Walking Through a Nanobody Interface on a Bacterial N-acetyltransferase

The target is an N-acetyltransferase from Comamonadaceae, possibly one domain of a longer protein. Enzymes of this kind transfer an acetyl group to an amine. The binder is a nanobody, a single antibody domain that reaches its target mainly through three loops, CDR1, CDR2 and CDR3. Residues in both chains are numbered sequentially along the sequences shown here.

Target sequence: MREQLRMKRPSYWEMAIWHKNTLCGLVLGKPSQKRTRLYIEGIEGNPAQHPLKGKIIAIALIASEMYADSIGCDQVWLVEPDPLLLDTYKRAGYNLVLPNKLLKRVFRLKSFATKEL

Starting nanobody: QVQLVESGGGLVQAGGSLRLSCAASRRNEFIAAMAWFRQAPGKEREFVAKIILLVGRTTYGDSVKGRFTISRDNAEYLVYLQMDSLKPEDTAVYYCAAALSIFRSTSDEYFNYWGQGTQVTVSS

Structure prediction before any mutation:
């Protein structure tokens, strides 16, 4: 019983980005089973006007990278990155893995943006 | 889009101190880390110090640990390098650099923007 409990890990990691009392963004991810990678599955900005408007992606990436480093991950992987943000991710040091539409449909491949820490 | 301007270089005697400053414009980009590198004539550029701006975590090159201190003023995207116990071997052009993301590596390839450099000369 105790050894099984010591091996269990949370399925998902969530991070909230606040400015004072305003929720400005959310990040959803999870570490890989061996904690070699942190998968980022969602980044959502608050659509309402707030002081961090336009900065949420950059803040989310930096905070996720710091978390990944703190738990021993060597890489951060953005799952199915938004096509409108690909240049943003490249500027932040991510490499893009973008299977074409046929490969994605036929083989159910995912797109990624990946970064070594 | 990011411009980095170093200041504070000069001539100082061995054992002396000097403080470098680097100012970064941040109009269009969120800077994750700032660093100092140096290059002496005929040598490759060498990592000196790095600071992660969000949390203030620092990393130092082995040759300067205990003598140099990097610090920040995040309100202005300003970083400083306090250089104490200077040696003639510290003579170099010092460059400020900025990165848009976080890397464990201290290789200069991970830094997106660079200043023009400021000369530091340590006389014996």
């Amino acid at each position: 019983m105790r050894e099984q409990l010591r091996m269990k890990r949370p399925s998902y990691w969530e991070m909230a980005i606040w400015h004072k009392n305003t929720l400005c963004g959310l990040v959803l991810g999870k570490p890989s089973q061996k904690r070699t990678r942190l998968y980022i599955e969602g980044i959502e900005g608050n659509p309402a006007q707030h002081p961090l408007k336009g900065k949420i992606i950059a803040i989310a990436l930096i905070a996720s990278e710091m978390y990944a480093d703190s738990i021993g991950c060597d890489q951060v992987w953005l799952v199915e990155p938004d096509p409108l943000l690909l240049d943003t991710y490249k500027r932040a040091g991510y490499n893009l893995v973008l299977p074409n539409k046929l490969l994605k449909r036929v083989f159910r491949l995912k797109s990624f943006a990946t970064k070594e820490l | 889009q990011v411009q980095l301007v170093e200041s504070g270089g000069g001539l100082v005697q061995a054992g002396g101190s000097l403080r470098l400053s680097c100012a970064a414009s941040r109009r269009n980009e969120f800077i994750a880390a700032m660093a100092w590198f140096r290059q002496a004539p005929g040598k490759e550029r060498e990592f000196v110090a790095k600071i992660i701006l969000l949390v203030g975590r620092t990393t130092y090159g082995d040759s300067v640990k205990g003598r140099f201190t990097i610090s920040r003023d995040n309100a202005e995207y300003l970083v400083y390098l306090q250089m104490d116990s200077l040696k003639p071997e510290d003579t170099a052009v010092y460059y400020c650099a900025a990165a848009l993301s976080i890397f464990r590596s201290t290789s200069d390839e991970y830094f997106n923007y660079w200043g023009q450099g400021t000369q530091v000369t340590v006389s014996s």

In the starting model, the nanobody sits against a helical stretch of the target running from Ala58 to Asp69, and reaches across to Arg91, Ala92 and Lys115. From CDR1, Phe30 lies against target residues Ala58, Ile59 and Ile62, Ala32 also meets Ile62, and Glu29 forms a salt bridge with Arg91. Arg26 sits close to the target's Lys55, which has the same charge. From CDR2, Val55 touches Met66 and Arg57 pairs with Asp69. CDR3 supplies the rest: Leu100, Ser101, Ile102, Phe103, Arg104, Asn112 and Tyr113 all make contacts.

Each round makes one substitution in the parent sequence, meaning the best design so far, and a substitution is carried forward only if the predicted result improves. Structures and outcomes alike come from computation; nothing here has been tested at the bench.

1. The first substitution is Phe30Tyr, in CDR1. Phe30 rests on three greasy target residues, Ala58, Ile59 and Ile62, and tyrosine keeps the ring while adding a hydroxyl. Per the model, binding after Phe30Tyr moves neither up nor down relative to the parent sequence, which stays as it is. Tyr30 still meets Ala58 and Ile62 but no longer Ile59. The similar size and shared aromatic ring probably explain why so little changes.

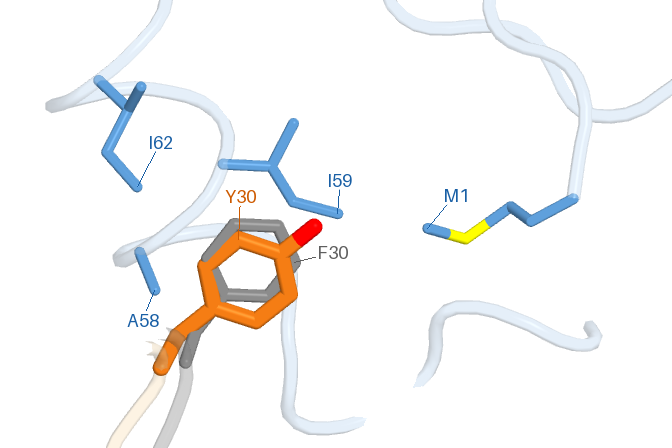
Phe30Tyr beside target residues Met1, Ala58, Ile59 and Ile62, with the old side chain in gray, the new one in orange and the target in blue. Each close-up shows one of several predicted models, with close polar atoms joined by dashes; some don't hold up in repeat predictions, and the text doesn't count them.

2. The same position is changed again, this time by Phe30Val. The parent still has Phe30 against Ala58, Ile59 and Ile62; valine is also hydrophobic, but much smaller and without a ring. The Phe30Val variant's predicted grip on the target is far tighter than before, and it becomes the new parent sequence. Val30 contacts Lys55, Ala58 and Ile62. A compact aliphatic side chain may simply suit this patch better than a bulky ring, which would also fit the flat result for tyrosine.

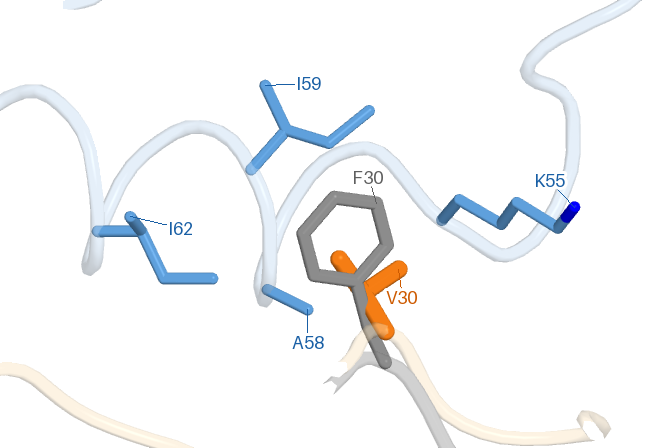
Phe30Val beside target residues Lys55, Ala58, Ile59 and Ile62.

3. Attention moves to CDR3 with Ser101Val. Ser101 is small and polar: its side chain hydrogen-bonds to the backbone of the target's Ala92 and to Lys115, and it also lies against Ala92. Valine is only a little larger but cannot hydrogen-bond through its side chain. Against the parent sequence, the Ser101Val variant loses heavily on predicted affinity and is dropped. The model finds no trustworthy placement for it, so there are no new contacts to read. Loss of the serine's hydrogen bonds is a likely cause.

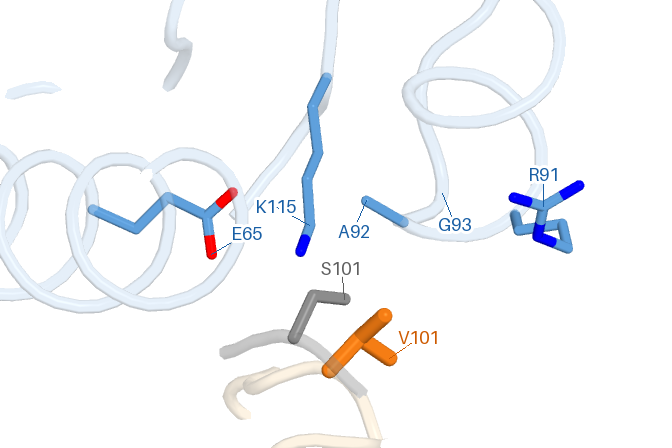
Ser101Val beside target residues Glu65, Arg91, Ala92, Gly93 and Lys115.

4. Ser101Arg puts a long, positively charged side chain at the same spot, where serine bonds to Ala92's backbone and to Lys115. Per the model, binding after Ser101Arg moves sharply downward relative to the parent sequence, which is kept. Again the complex has no reliable modelled arrangement. Arginine is much bulkier than serine and shares the positive charge of Lys115, so it is probably unwelcome here.

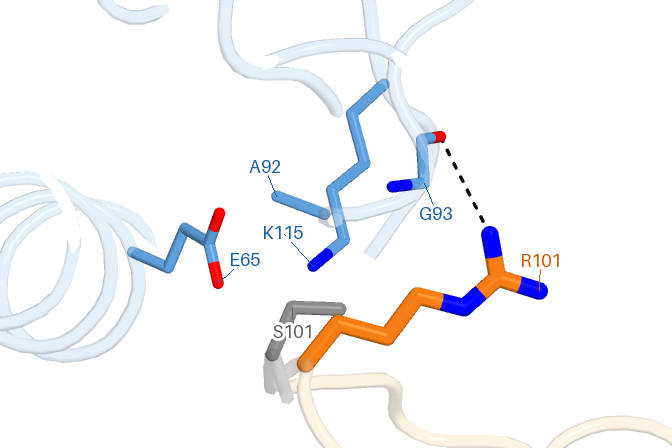
Ser101Arg beside target residues Glu65, Ala92, Gly93 and Lys115.

5. Asp108Pro falls further along CDR3, at a residue with no steady contact to the target. It exchanges an acidic side chain for proline, which restricts the backbone. The Asp108Pro variant's predicted grip on the target is tighter than before, and it becomes the parent sequence. Pro108 touches nothing on the target either, but elsewhere Val30 now reaches Ile59 and Phe103 rests on Lys115. A steadier loop is one possible reason, though the contacts do not establish it.

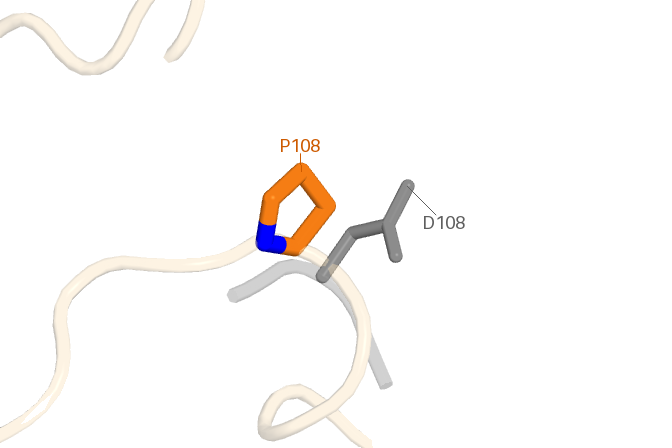
Asp108Pro, with no target residue close enough to be drawn.

6. Ile102Glu changes a central CDR3 residue. The side chain of Ile102 sits among target residues Ile62, Glu65 and Met66, while its backbone hydrogen-bonds to Glu65 and Lys115. Glutamate brings a negative charge. Against the parent sequence, the Ile102Glu variant loses by a wide margin on predicted affinity, so Ile102 stays. No dependable pose emerges. A likely reason is repulsion, since the new charge would lie near the target's own acidic Glu65.

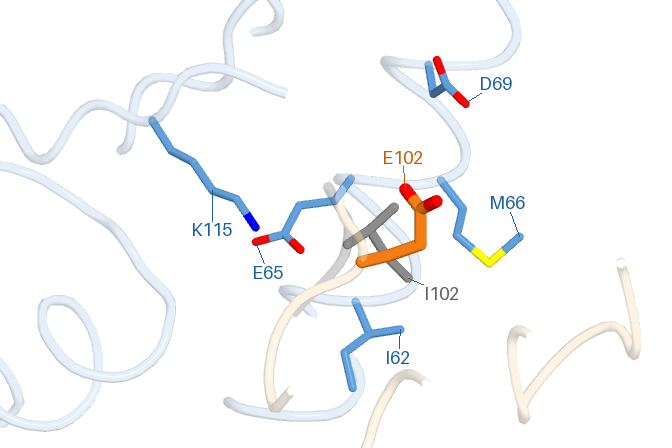
Ile102Glu, laid onto the earlier design's pose, beside target residues Ile62, Glu65, Met66, Asp69 and Lys115.

7. Ile102His tests the same place with a polar ring, again replacing a side chain that nestles by Ile62, Glu65 and Met66. Per the model, binding after Ile102His holds level with the parent sequence, which is retained. His102 keeps the backbone hydrogen bonds to Glu65 and Lys115, touches Glu65, Met66 and Asp69, and adds a hydrogen bond to Asp69. Arg104 also gains a backbone-to-backbone hydrogen bond with Leu117. The new polar contact with Asp69 may offset the lost contact with Ile62.

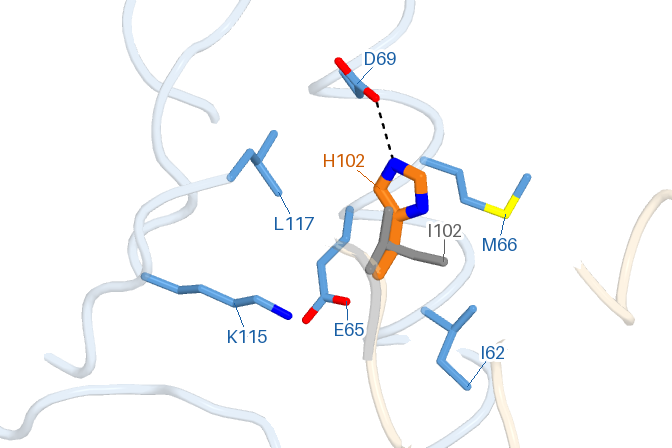
Ile102His beside target residues Ile62, Glu65, Met66, Asp69, Lys115 and Leu117.

8. Ser101Asp returns to the serine that bonds with Ala92's backbone and Lys115. Aspartate is fairly small, and its negative charge is opposite to that of Lys115. The Ser101Asp variant's predicted grip on the target is far looser than before, and the parent sequence stands. The model offers no credible pose. Opposite charge near Lys115 is evidently not enough in the prediction; a charged side chain may be poorly suited to a spot that also lies against Ala92.

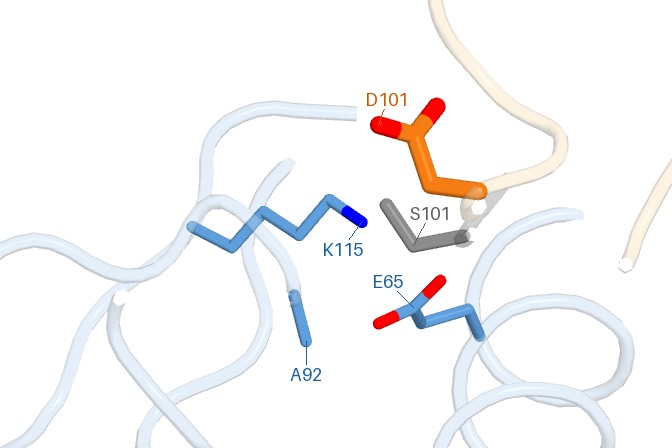
Ser101Asp beside target residues Glu65, Ala92 and Lys115.

9. Ile102Phe places a large hydrophobic ring where isoleucine meets Ile62, Glu65 and Met66. Against the parent sequence, the Ile102Phe variant ties on predicted affinity, and the parent is unchanged. Phe102 retains both backbone hydrogen bonds and lies against Glu65, Met66, Asp69 and Leu117, having let go of Ile62. The wider contact of the larger ring probably makes up for that loss.

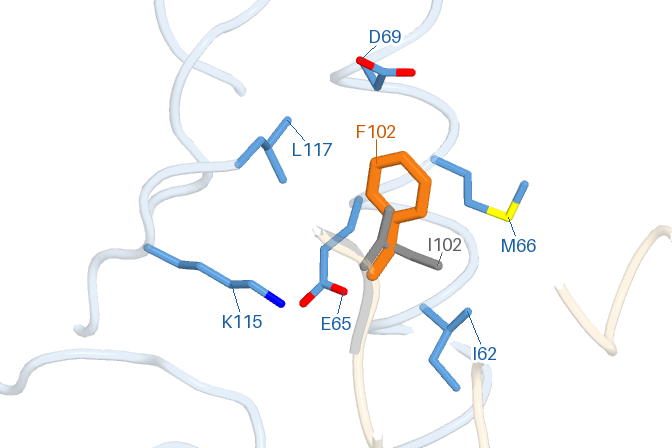
Ile102Phe beside target residues Ile62, Glu65, Met66, Asp69, Lys115 and Leu117.

10. Val55Asp moves to CDR2. In the current parent, Val55 only grazes the target's Met66, and the substitution replaces a hydrophobic side chain with an acidic one. Per the model, binding after Val55Asp moves upward relative to the parent sequence, and the variant takes over as parent. Asp55 makes fuller contact with Met66, and Phe103 now also touches Gly93. No charged partner for Asp55 appears, so the contacts leave the gain largely unexplained.

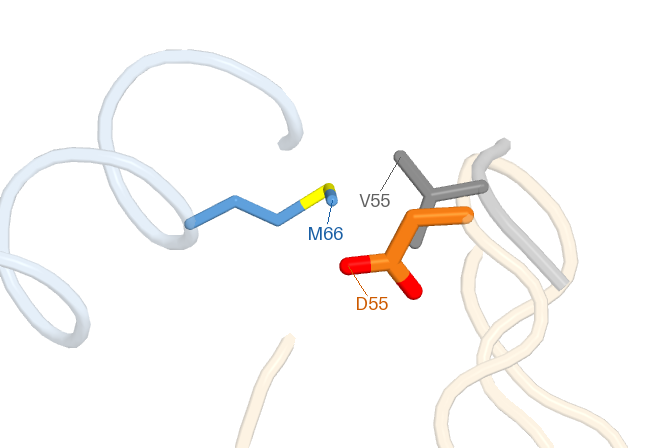
Val55Asp beside target residue Met66.

11. Leu100Trp enlarges a CDR3 side chain that lies against the target's Arg91. The Leu100Trp variant's predicted grip on the target is much looser than before, and Leu100 is kept. Trp100 still touches Arg91, but two neighbors lose their hold on that residue: Asn112 its hydrogen bond to the backbone, and Tyr113 its own hydrogen bond. The bulk of tryptophan probably disturbs this shared site.

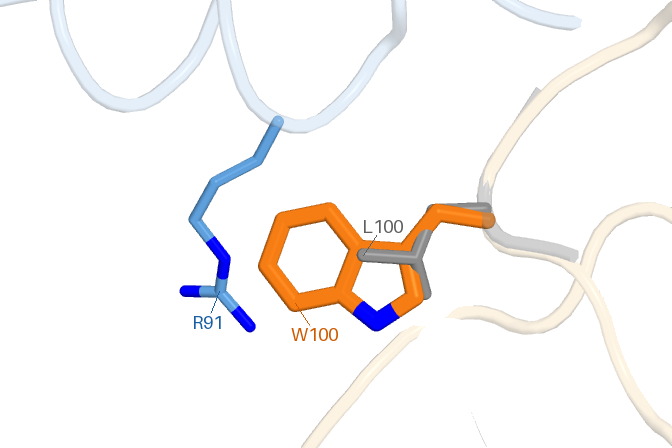
Leu100Trp beside target residue Arg91.

12. Leu54His goes to CDR2, where Leu54 rests on Met66. Histidine swaps an aliphatic side chain for a polar ring. Against the parent sequence, the Leu54His variant comes out even on predicted affinity, so the parent does not change. His54 keeps the contact with Met66, which may be why the swap costs little.

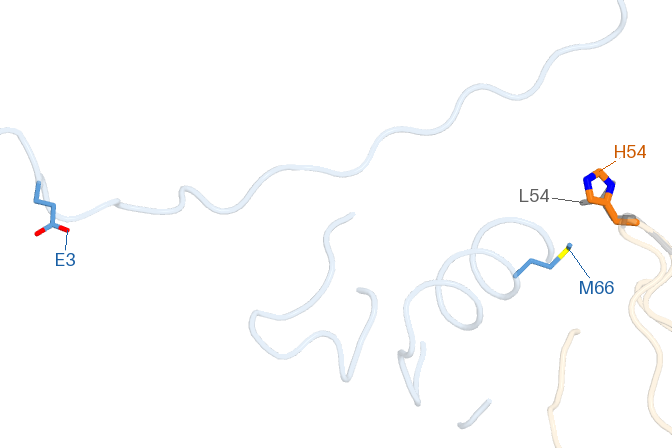
Leu54His beside target residues Glu3 and Met66.

13. Val30Phe restores the original ring at position 30, now in a parent that also carries Pro108 and Asp55. Val30 touches Lys55, Ala58, Ile59 and Ile62. Per the model, binding after Val30Phe moves downward relative to the parent sequence, and valine stays. Phe30 meets only Ile59 and Ile62, and Phe103 loses its contact with Gly93. As in the earlier rounds at this position, the smaller side chain appears to fit better.

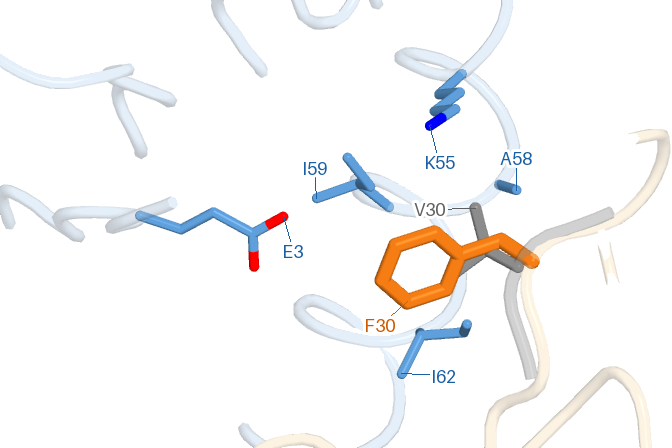
Val30Phe beside target residues Glu3, Lys55, Ala58, Ile59 and Ile62.

14. Ser101Leu gives the serine position a larger, purely hydrophobic side chain in place of one that bonds to Ala92's backbone and Lys115. The Ser101Leu variant's predicted grip on the target is far looser than before, and it is not carried forward. Once more the model cannot place the complex with confidence. Leucine is bigger than serine and cannot replace its side-chain hydrogen bonds, either of which could be to blame.

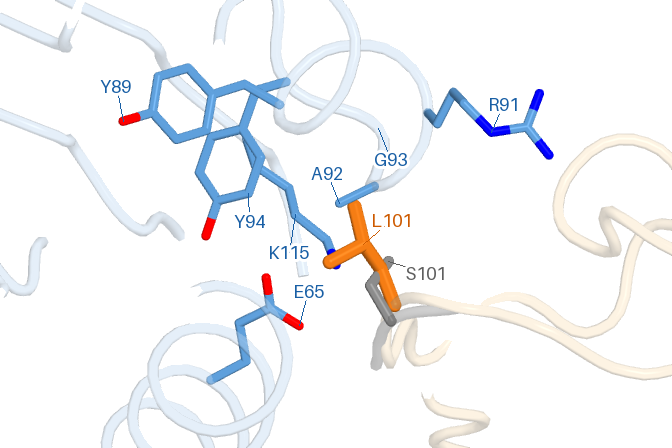
Ser101Leu, laid onto the earlier design's pose, beside target residues Glu65, Tyr89, Arg91, Ala92, Gly93, Tyr94 and Lys115.

15. Phe103Leu removes an aromatic ring from CDR3. Phe103 lies against the target's Gly93 and Lys115. Against the parent sequence, the Phe103Leu variant loses on predicted affinity, and Phe103 remains. Leu103 holds on to Lys115 and picks up Leu117, but gives up Gly93. The flat ring of phenylalanine may suit the glycine and the lysine better than a branched aliphatic chain does.

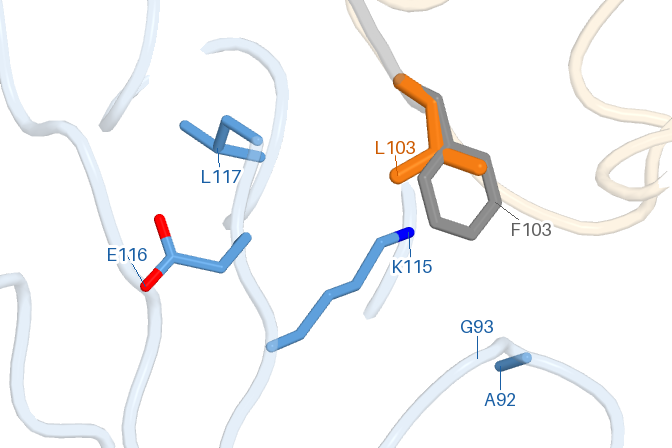
Phe103Leu beside target residues Ala92, Gly93, Lys115, Glu116 and Leu117.

16. Tyr113Lys, near the end of CDR3, replaces a residue that hydrogen-bonds to Arg91 with a positively charged one. Per the model, binding after Tyr113Lys moves downward relative to the parent sequence, which stays in place. Lys113 has no steady contact with the target, and Leu100 also loses its contact with Arg91. Repulsion between two positive charges is the likely reason.

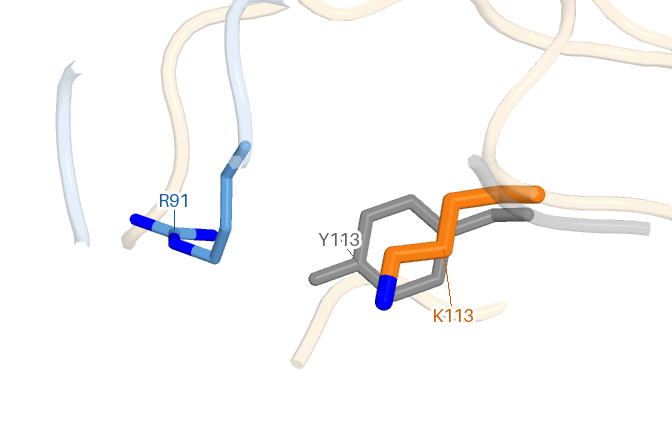
Tyr113Lys beside target residue Arg91.

17. Asp55Met revisits CDR2, where Asp55 touches Met66. Methionine is longer, uncharged and hydrophobic, like the target residue it faces. The Asp55Met variant's predicted grip on the target is looser than before, so aspartate is kept. Met55 also touches Met66, so the listed contacts do not account for the drop.

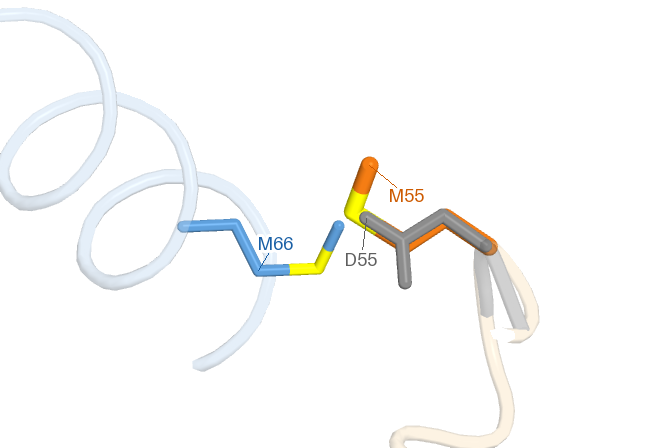
Asp55Met beside target residue Met66.

18. Leu54Thr shortens the CDR2 side chain that rests on Met66 and makes it more polar. Against the parent sequence, the Leu54Thr variant ties on predicted affinity, and Leu54 stays. Thr54 still meets Met66, although Val30 loses Ile59 and Ile52 loses Met66. The contacts do not show what balances those losses.

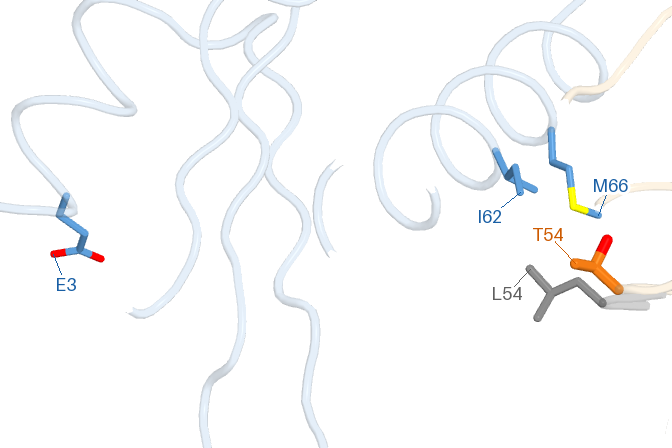
Leu54Thr beside target residues Glu3, Ile62 and Met66.

The best design overall is therefore the parent sequence that came out of round 10, carrying Phe30Val, Asp108Pro and Val55Asp. It is predicted to bind far better than the starting nanobody, with the largest single step coming from Phe30Val.

Final nanobody: QVQLVESGGGLVQAGGSLRLSCAASRRNEVIAAMAWFRQAPGKEREFVAKIILLDGRTTYGDSVKGRFTISRDNAEYLVYLQMDSLKPEDTAVYYCAAALSIFRSTSPEYFNYWGQGTQVTVSS

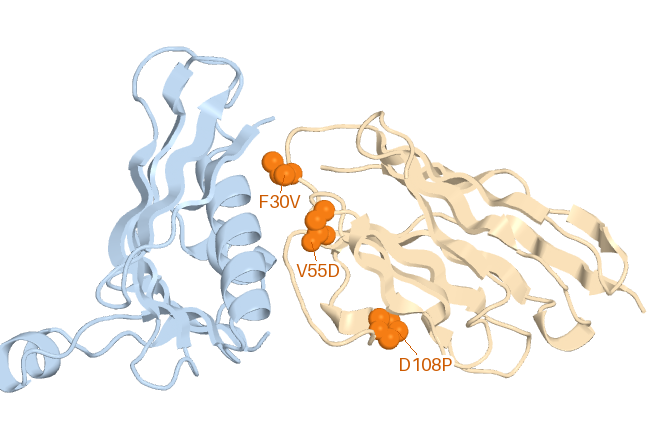
The whole final complex, with the target in pale blue, the nanobody in pale orange and the side chains that differ from the start as orange spheres.

What does this target want from a binder? For the patch formed by Lys55, Ala58, Ile59 and Ile62, the predictions favor a small aliphatic side chain: valine at position 30 does better than phenylalanine in two different parents, and tyrosine does no better than phenylalanine. Near Ala92 and Lys115, they strongly favor keeping Ser101, which is small and able to hydrogen-bond; valine, leucine, arginine and aspartate all fail badly there.

Position 102, facing Ile62, Glu65 and Met66, is more forgiving. Isoleucine, histidine and phenylalanine score alike, but the acidic glutamate is strongly disfavored. Around Arg91, the predictions favor leucine at position 100 over bulky tryptophan, and tyrosine at position 113 over a positively charged lysine. At position 103, by Gly93 and Lys115, an aromatic ring is preferred to leucine.

Opposite Met66, position 54 tolerates leucine, histidine and threonine equally, while position 55 favors aspartate over valine and methionine for reasons the contacts do not reveal. Proline at position 108 helps without touching the target, a reminder that a loop residue can matter indirectly. The salt bridges from Glu29 to Arg91, and from Arg57 and Arg104 to the target's acidic residues, persist in the final model, but no round changes those positions, so their importance is still an open question.